The target is an archaeal protein containing a DUF4065 domain. The binder, a helical miniprotein of 72 residues, meets it at a site made of two loops and parts of the neighbouring helices.

Target sequence: MSDFGKVIACLKELGLKNLSIDNFQDKLVIQKVIYLLQLKGVKTGFSYDLYVRGPYSSDLTNELYPHKRELELLKTDTLLTQKELADVHEMKELFEPIKPSILEVAATYAYFAYVKHQDPITATKNVRRIKGFYPESQIAIGISRAKQFLFKPTEKELEEMKKEHEPLERASLQDMKDWS

Starting binder: SIVRDIVDKIMSNPEYRSVLERYVRGRLTREQFLNFVAQVVDEEYPGLAFDKDLMPRIADEAVRELEREERR

Modelled complex:
């Protein structure tokens, strides 16, 4: 079940102010930040499909309109967990200042690499194939930020990688990072 | 018309015009340029970005418009 209150809580923690459903770029930003947060583990319950501008949820868009006042005021009773707060703050740090094209590239890469399970070379090629009209610098930054946000090992995972644990799965993830 | 409206938007927006110029100079594939056109269309006319006949028409007219300007 979708949780629009959590969407508002995330947008508030990102420091996104003066959002308007009448502004196309604001809706684009909302779509992409919520998509990336869901992939990170912040469950808001919206279903995404690939669309012209990368991953998009019509269900999320449909919730914006009846909740226009809550969105404009960033008002919600929903509380984020400490892990969810940390994930939102990590996104804020990585993606500020917010640039819609970079978010679009990041979400599109995330779709190919992490939802469709393509290797980094193939995922990058697909992003360039469909988004190559963006400047190469923006494409590179968007891919890099998606990788940093979604595949950054925790300190605990790094400690476990130094122990006797089998590293095959982690080595695969590390190889993907090395290709950014 | 929708075609003229989108072409005018591409020609008047410096960032969009830059994409058209890159395409004409061979720096973008046709697929990349058609995807760009689809994004411009989607912003102005939601739902029409899936019209596969519309995007090539806009793309070709935008190229013709840039060529006309260069001859002036």
């Amino acid at each position: 079940m979708s949780d629009f209150g959590k969407v508002i809580a995330c947008l508030k923690e990102l420091g996104l102010k003066n959002l308007s459903i009448d502004n196309f770029q604001d809706k684009l930003v909302i779509q992409k930040v919520i998509y990336l947060l869901q992939l990170k583990g912040v469950k808001t319950g919206f279903s995404y499909d690939l669309y012209v501008r990368g991953p998009y949820s019509s269900d999320l868009t449909n919730e914006l309109y009846p909740h226009k006042r809550e969105l404009e005021l960033l008002k919600t009773d929903t509380l984020l967990t400490q892990k969810e707060l940390a994930d939102v703050h990590e996104m804020k740090e990585l993606f500020e200042p917010i640039k819609p094209s970079i978010l679009e590239v990041a979400a599109t890469y995330a779709y190919f690499a992490y939802v469709k399970h393509q290797d980094p070379i193939t995922a990058t090629k697909n992003v360039r194939r469909i988004k190559g009209f963006y400047p190469e610098s923006q494409i590179a930054i968007g891919i890099s930020r998606a990788k940093q946000f979604l595949f950054k090992p925790t300190e605990k995972e790094l400690e476990e990688m130094k122990k006797e644990h089998e590293p095959l799965e982690r080595a695969s993830l590390q190889d993907m990072k090395d290709w950014s | 018309s929708i075609v003229r409206d989108i072409v005018d938007k591409i020609m008047s927006n410096p960032e969009y015009r830059s994409v058209l110029e890159r395409y004409v100079r061979g720096r973008l594939t046709r697929e990349q340029f058609l995807n760009f056109v689809a994004q411009v269309v989607d912003e102005e006319y939601p739902g029409l970005a899936f019209d596969k006949d519309l995007m090539p028409r806009i793309a070709d007219e935008a190229v013709r418009e840039l060529e006309r300007e260069e001859r002036r």

One side of the site presents target Y51, V52 and R53, with F24 nearby. The other runs from R128 to Y134 and includes the aromatic F133. The binder's third helix spans both sides. Nothing here has been measured: all structures and effects on binding are a model's predictions. Each variant is built on and compared with the reference, the best design up to that point.

## Variant 1: F50G

Binder F50G is predicted to leave binding about the same. The phenylalanine sits in a loop against target Y51 and V52, whereas glycine has no lasting contact with the target. That packing appears dispensable in the starting design, which remains the reference.

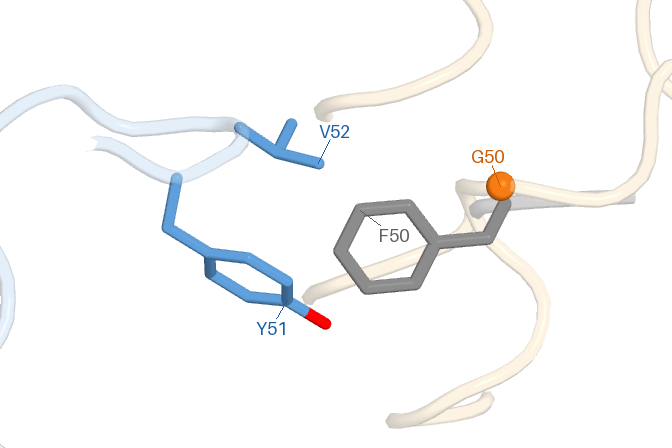
Binder F50G beside target Y51 and V52, with the old side chain gray, the new one orange and target residues blue, as in all the close-ups. Dashes in these pictures mark polar contacts in a single prediction; only those that persist from model to model count as bonds in the text.

## Variant 2: V19I, Q39R

This pair is predicted to bind more weakly and is dropped. Binder Q39, in helix 3, hydrogen-bonds to target E104, K131 and Y134, and through its backbone to R53. Arginine trades these bonds for a salt bridge with E104 and brings positive charge close to K131. In helix 2, I19 rests on target F133 more fully than valine does. Lost bonds and repulsion may outweigh the gains, though neither mutation is tested alone.

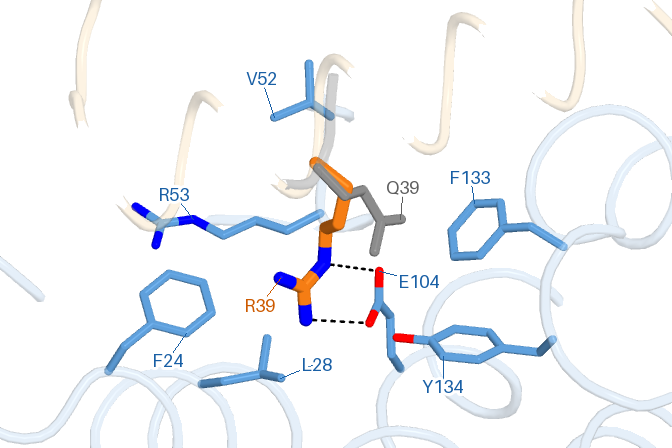
Binder Q39R among target F24, R53, E104, F133 and Y134.

## Variant 3: Q39F

With Q39F alone, the design is predicted to bind much more weakly. The ring lies against target R53, F133 and Y134, but all of the glutamine's hydrogen bonds disappear, as does the one from binder N35 to the target I130 backbone. Aromatic packing seemingly cannot replace them, and Q39 stays.

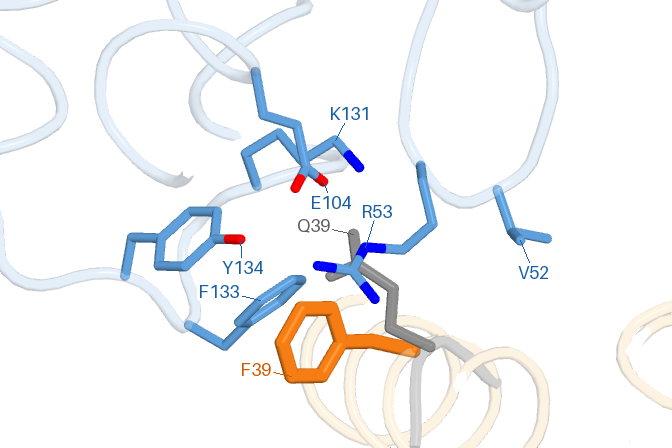
Binder Q39F with target R53, E104, K131, F133 and Y134.

## Variant 4: Y16W, F36Y, Q39S, G47P

Predicted binding is essentially unchanged, so the reference stands. Binder positions 16 and 47 stay clear of the target, and Y36 leans on target F133 as F36 does. S39 gives up the side-chain hydrogen bonds but keeps its packing and backbone bond with target R53, while binder N35 gains packing on I130. The glutamine's polar network is evidently not essential in this combination.

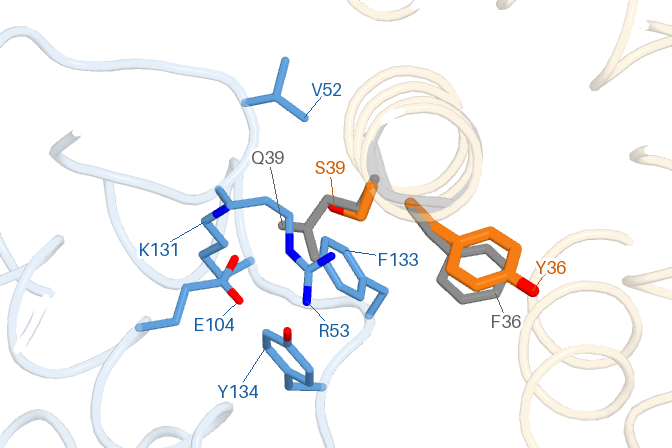
Binder Q39S and F36Y near target R53, E104, F133 and Y134.

## Variant 5: Q39W

Q39W is predicted to bind more tightly and becomes the reference. Like phenylalanine, tryptophan packs against target R53, F133 and Y134. It also preserves the hydrogen bonds to E104 and Y134 and the backbone bond to R53, and binder D42 settles against R53. The likely advantage is that an indole offers both a broad face and an NH donor to a pocket that is part aromatic, part polar.

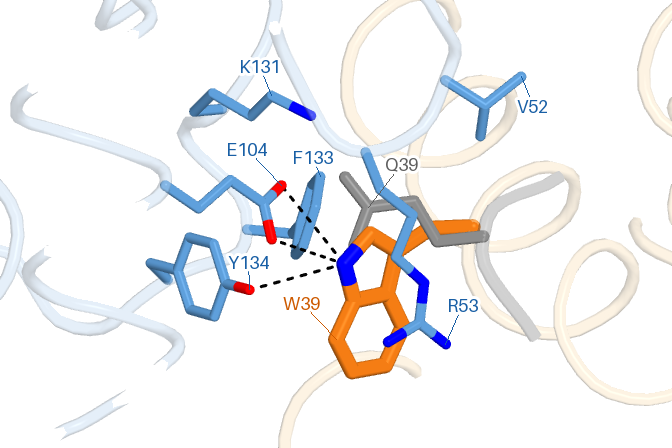
Binder Q39W among target R53, E104, F133 and Y134.

## Variant 6: F36V, E43W, A49M, F50W

These mutations are predicted to bind much more weakly, and the model cannot place the binder reliably. In the reference, binder F36 covers target F133, E43 meets F24, A49 grazes V52 and F50 touches Y51. Shrinking the first while enlarging the others could spoil the fit, but the cause cannot be located. None is kept.

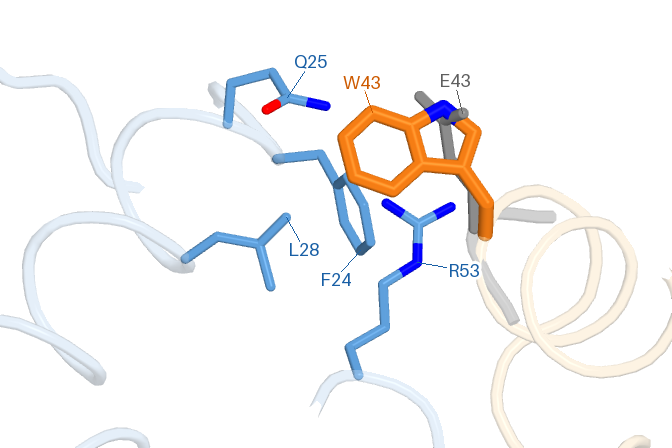
Binder E43W, laid onto the reference pose, near target F24, Q25, L28 and R53.

## Variant 7: L28T

Binder L28T is predicted to bind more weakly. Leucine reaches from the loop before helix 3 to target F133, while the shorter, more polar threonine only brushes G132. Binder D42 also loses its packing on R53. Reduced hydrophobic cover for F133 is a plausible cause, and L28 stays.

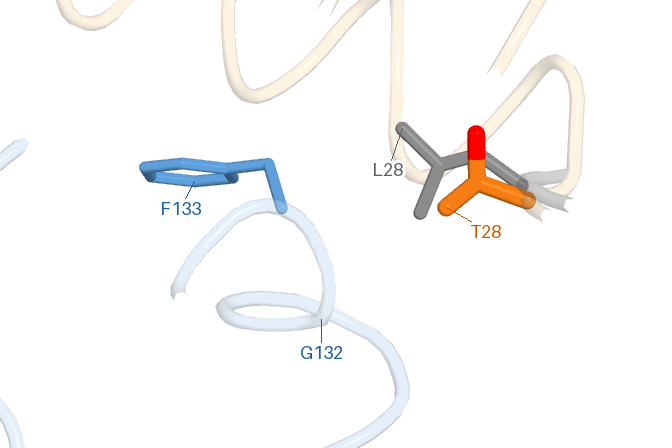
Binder L28T beside target G132 and F133.

## Variant 8: D5E, W39L, F50E, P56R

The resulting design is predicted to bind far more weakly and is set aside. Binder positions 5 and 56 make no lasting target contact, and E50 scarcely reaches target Y51. L39 keeps the backbone bond to R53 and packs against R53 and F133, but loses Y134 and E104. Removing the indole probably matters, although the other mutations may contribute.

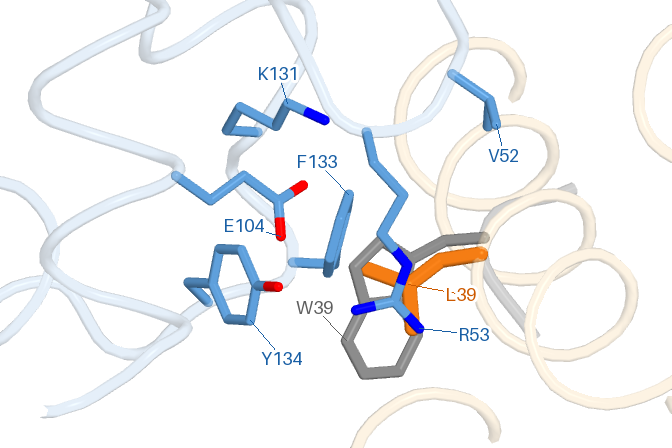
Binder W39L among target R53, E104, F133 and Y134.

## Variant 9: Q32V, F50L

Together these are predicted to bind more tightly, and both enter the reference. In helix 3, binder Q32 hydrogen-bonds to the target R128 backbone and touches G132. Valine gives up that bond and nestles against R129, G132 and F133, while L50 maintains the contact with Y51. Binder V19 takes up packing on F133 as L28 loses it, and N35 now bonds to the R129 backbone. This repacking may help, but the two mutations share the credit.

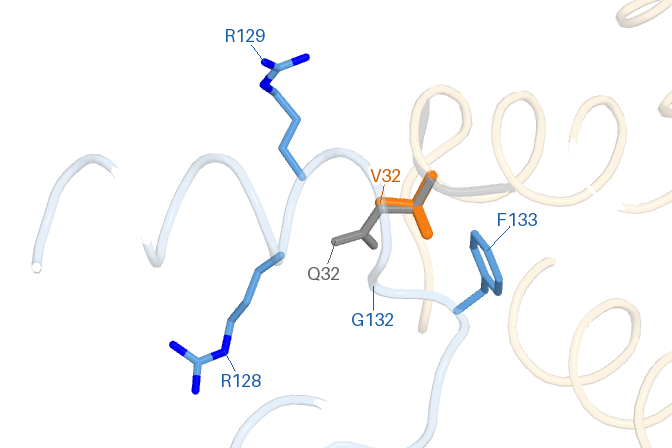
Binder Q32V beside target R128, R129, G132 and F133.

## Variant 10: N35D, L50V

This variant is predicted to bind much more weakly and goes no further. Binder N35 hydrogen-bonds to the target R129 backbone, whereas aspartate makes only glancing contacts. V50 falls short of target Y51, and binder A49 leaves V52. Since glycine is tolerated at 50 earlier, suspicion falls on N35D: a carboxylate cannot donate a hydrogen bond to a backbone carbonyl as an amide can.

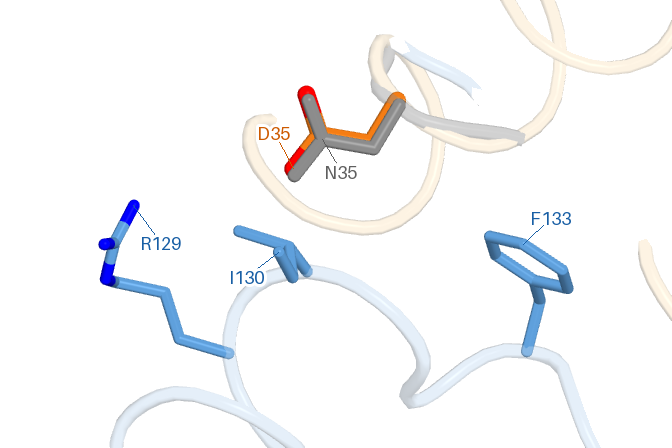
Binder N35D near target R129, I130 and F133.

## Variant 11: E31Q, W39R, E43V, P46I

The set is predicted to bind far more weakly, with no trustworthy pose, and is discarded. It removes the charge behind binder E31's salt bridge to target R129 and replaces the indole at 39. It also alters E43, against target F24, and P46, at the edge of Y51. Arginine at 39 again accompanies a loss, without being isolated as the cause.

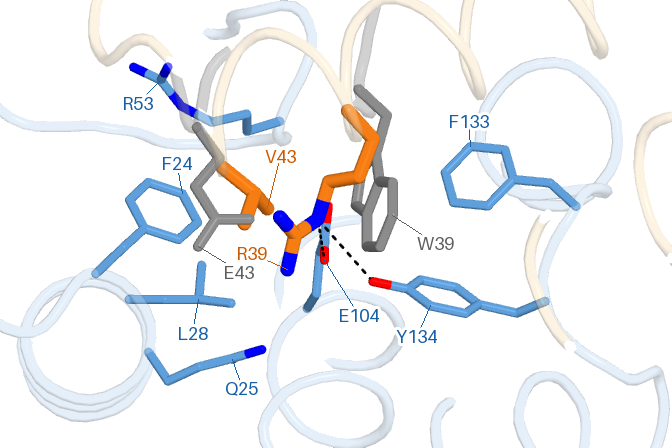
Binder W39R and E43V with target F24, R53, E104, F133 and Y134.

## Variant 12: R22Q, D42Q, E43Q, L50Q

The glutamine variant is predicted to bind much more weakly and has no dependable pose. In the reference, which stays, binder R22 bonds to the backbone of target G132 and F133. D42 bonds to Y51 and lies along Y51 to R53, E43 touches F24, and L50 touches Y51. Neutralizing two acids near the positive R53 might be costly, but the effects cannot be separated.

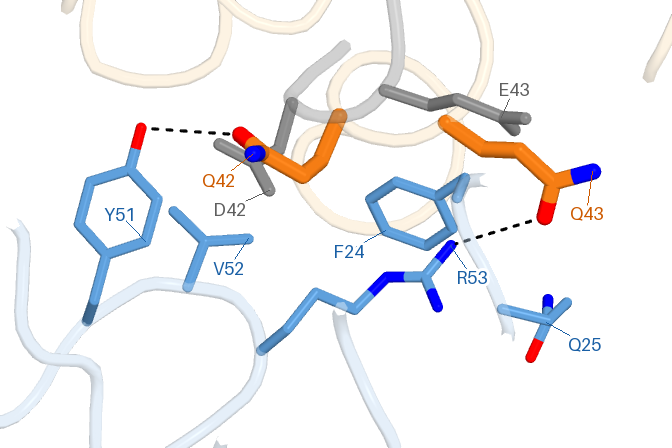
Binder D42Q and E43Q near target F24, Y51, V52 and R53.

## Variant 13: E15A, R22N, V32Q, E43K

This combination is predicted to bind more tightly and becomes the reference. In helix 2, binder A15 packs against target D178 and W179, where glutamate has no steady contact. Removing a negative charge may ease the approach to D178. Binder V19, F36 and W39 now touch W179 as well.

N22 gives up the arginine's backbone bonds, and K43 still rests on target F24. Restored Q32 regains its bond to the R128 backbone, binder N35 returns to I130, and L28 returns to F133. The added surface around W179 is a plausible source of the gain, though no single mutation can claim it.

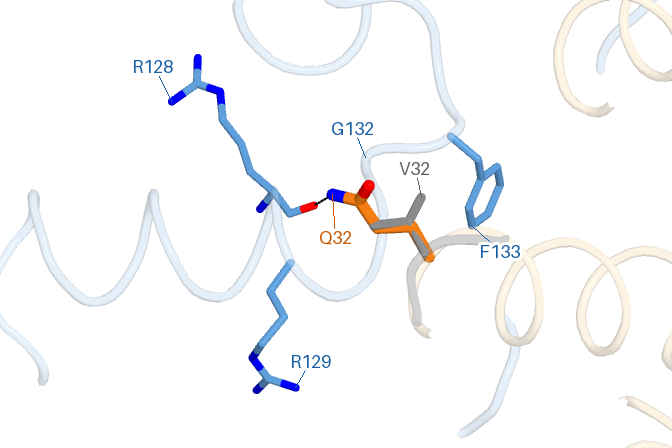
Binder V32Q beside target R128, R129, G132 and F133.

## Variant 14: V19S

With serine at binder position 19, the design is predicted to bind more weakly. Valine packs against target W179, and serine exchanges this for a hydrogen bond to the F133 backbone. Nonpolar contact with the indole appears to be worth more, so V19 is retained.

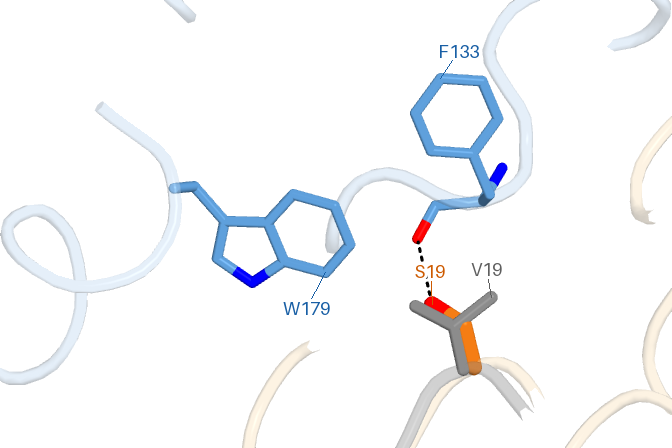
Binder V19S near target F133 and W179.

## Variant 15: L28A, Q32L, F36K, K43M

These mutations are predicted to bind far more weakly, leave the pose uncertain and are not adopted. They shorten binder L28, which touches target F133, and put a charge in place of F36, which touches F133 and W179. They also remove the Q32 amide and change the residue against F24. Disrupting the aromatic patch is a reasonable but unconfirmed explanation.

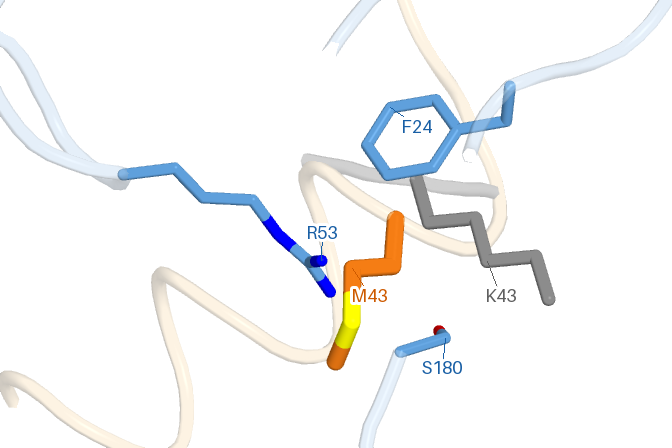
Binder K43M, laid onto the reference pose, near target F24, R53 and S180.

## Variant 16: A15N

A15N makes little difference to predicted binding. Asparagine still meets target W179 but loses alanine's contact with D178, and binder D42 stops packing on R53. A modest, neutral side chain seems acceptable here, and the reference keeps A15.

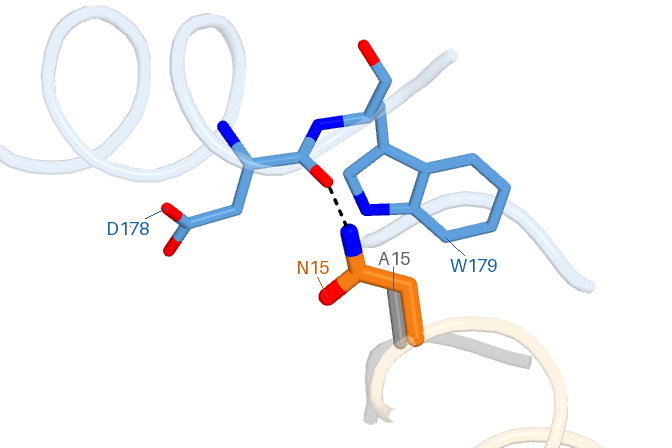
Binder A15N beside target D178 and W179.

## Variant 17: A15R, F36M, P46M, L50F

This design is predicted to bind much more weakly, and its placement is unreliable. Arginine adds bulk where binder A15 fits against target D178 and W179, and F36M removes a ring from F133 and W179. Binder P46, whose backbone bonds to target Y51, and L50, which packs there, also change. Crowding or lost packing could be responsible, and the reference stands.

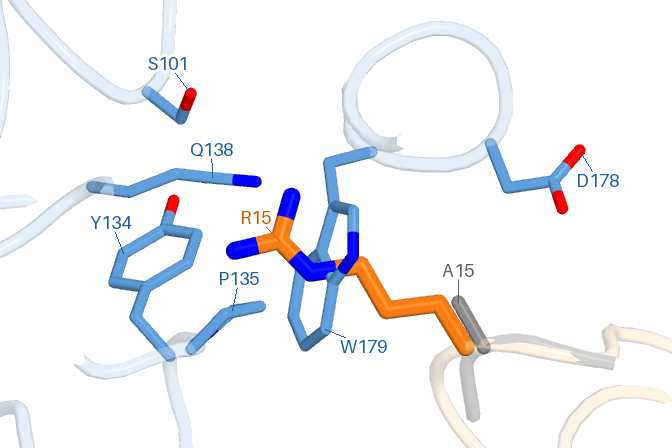
Binder A15R, laid onto the reference pose, near target Y134, P135, D178 and W179.

## The best design

Variant 13 is the best overall, differing from the start by E15A, R22N, Q39W, E43K and F50L. It is predicted to bind much more tightly than the starting design, with a confidently modelled interface.

Final binder: SIVRDIVDKIMSNPAYRSVLENYVRGRLTREQFLNFVAWVVDKEYPGLALDKDLMPRIADEAVRELEREERR

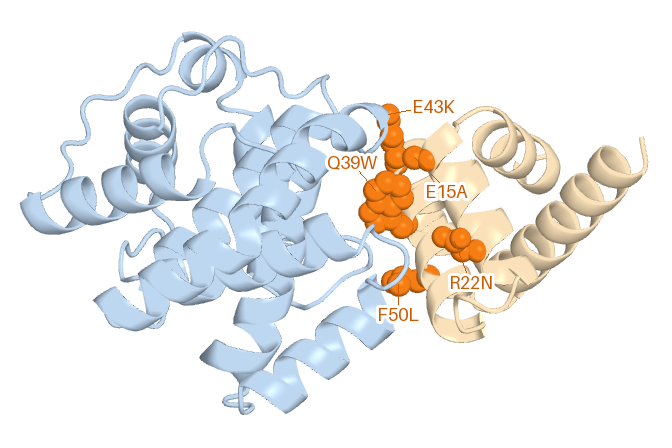
The final complex, with the target pale blue, the binder pale orange and side chains that differ from the start as orange spheres.

## What this target wants

The predictions favor tryptophan at binder position 39, packing among target R53, F133, Y134 and W179 while hydrogen-bonding to E104 and Y134. Around it, they favor nonpolar V19, L28 and F36 over target F133 and W179, with a small or modest neutral residue at 15. Every reference also keeps binder E31 against target R129, N35 by the target backbone and D42 near R53, though none of these is tested alone. There is more latitude at 32 (glutamine or valine), 43 (glutamate or lysine) and 50.

The clearest changes to avoid are phenylalanine at 39 and short polar residues at 19 or 28. On evidence from combined mutations only, the predictions also disfavor arginine or leucine at 39, aspartate at 35 and a nonaromatic residue at 36.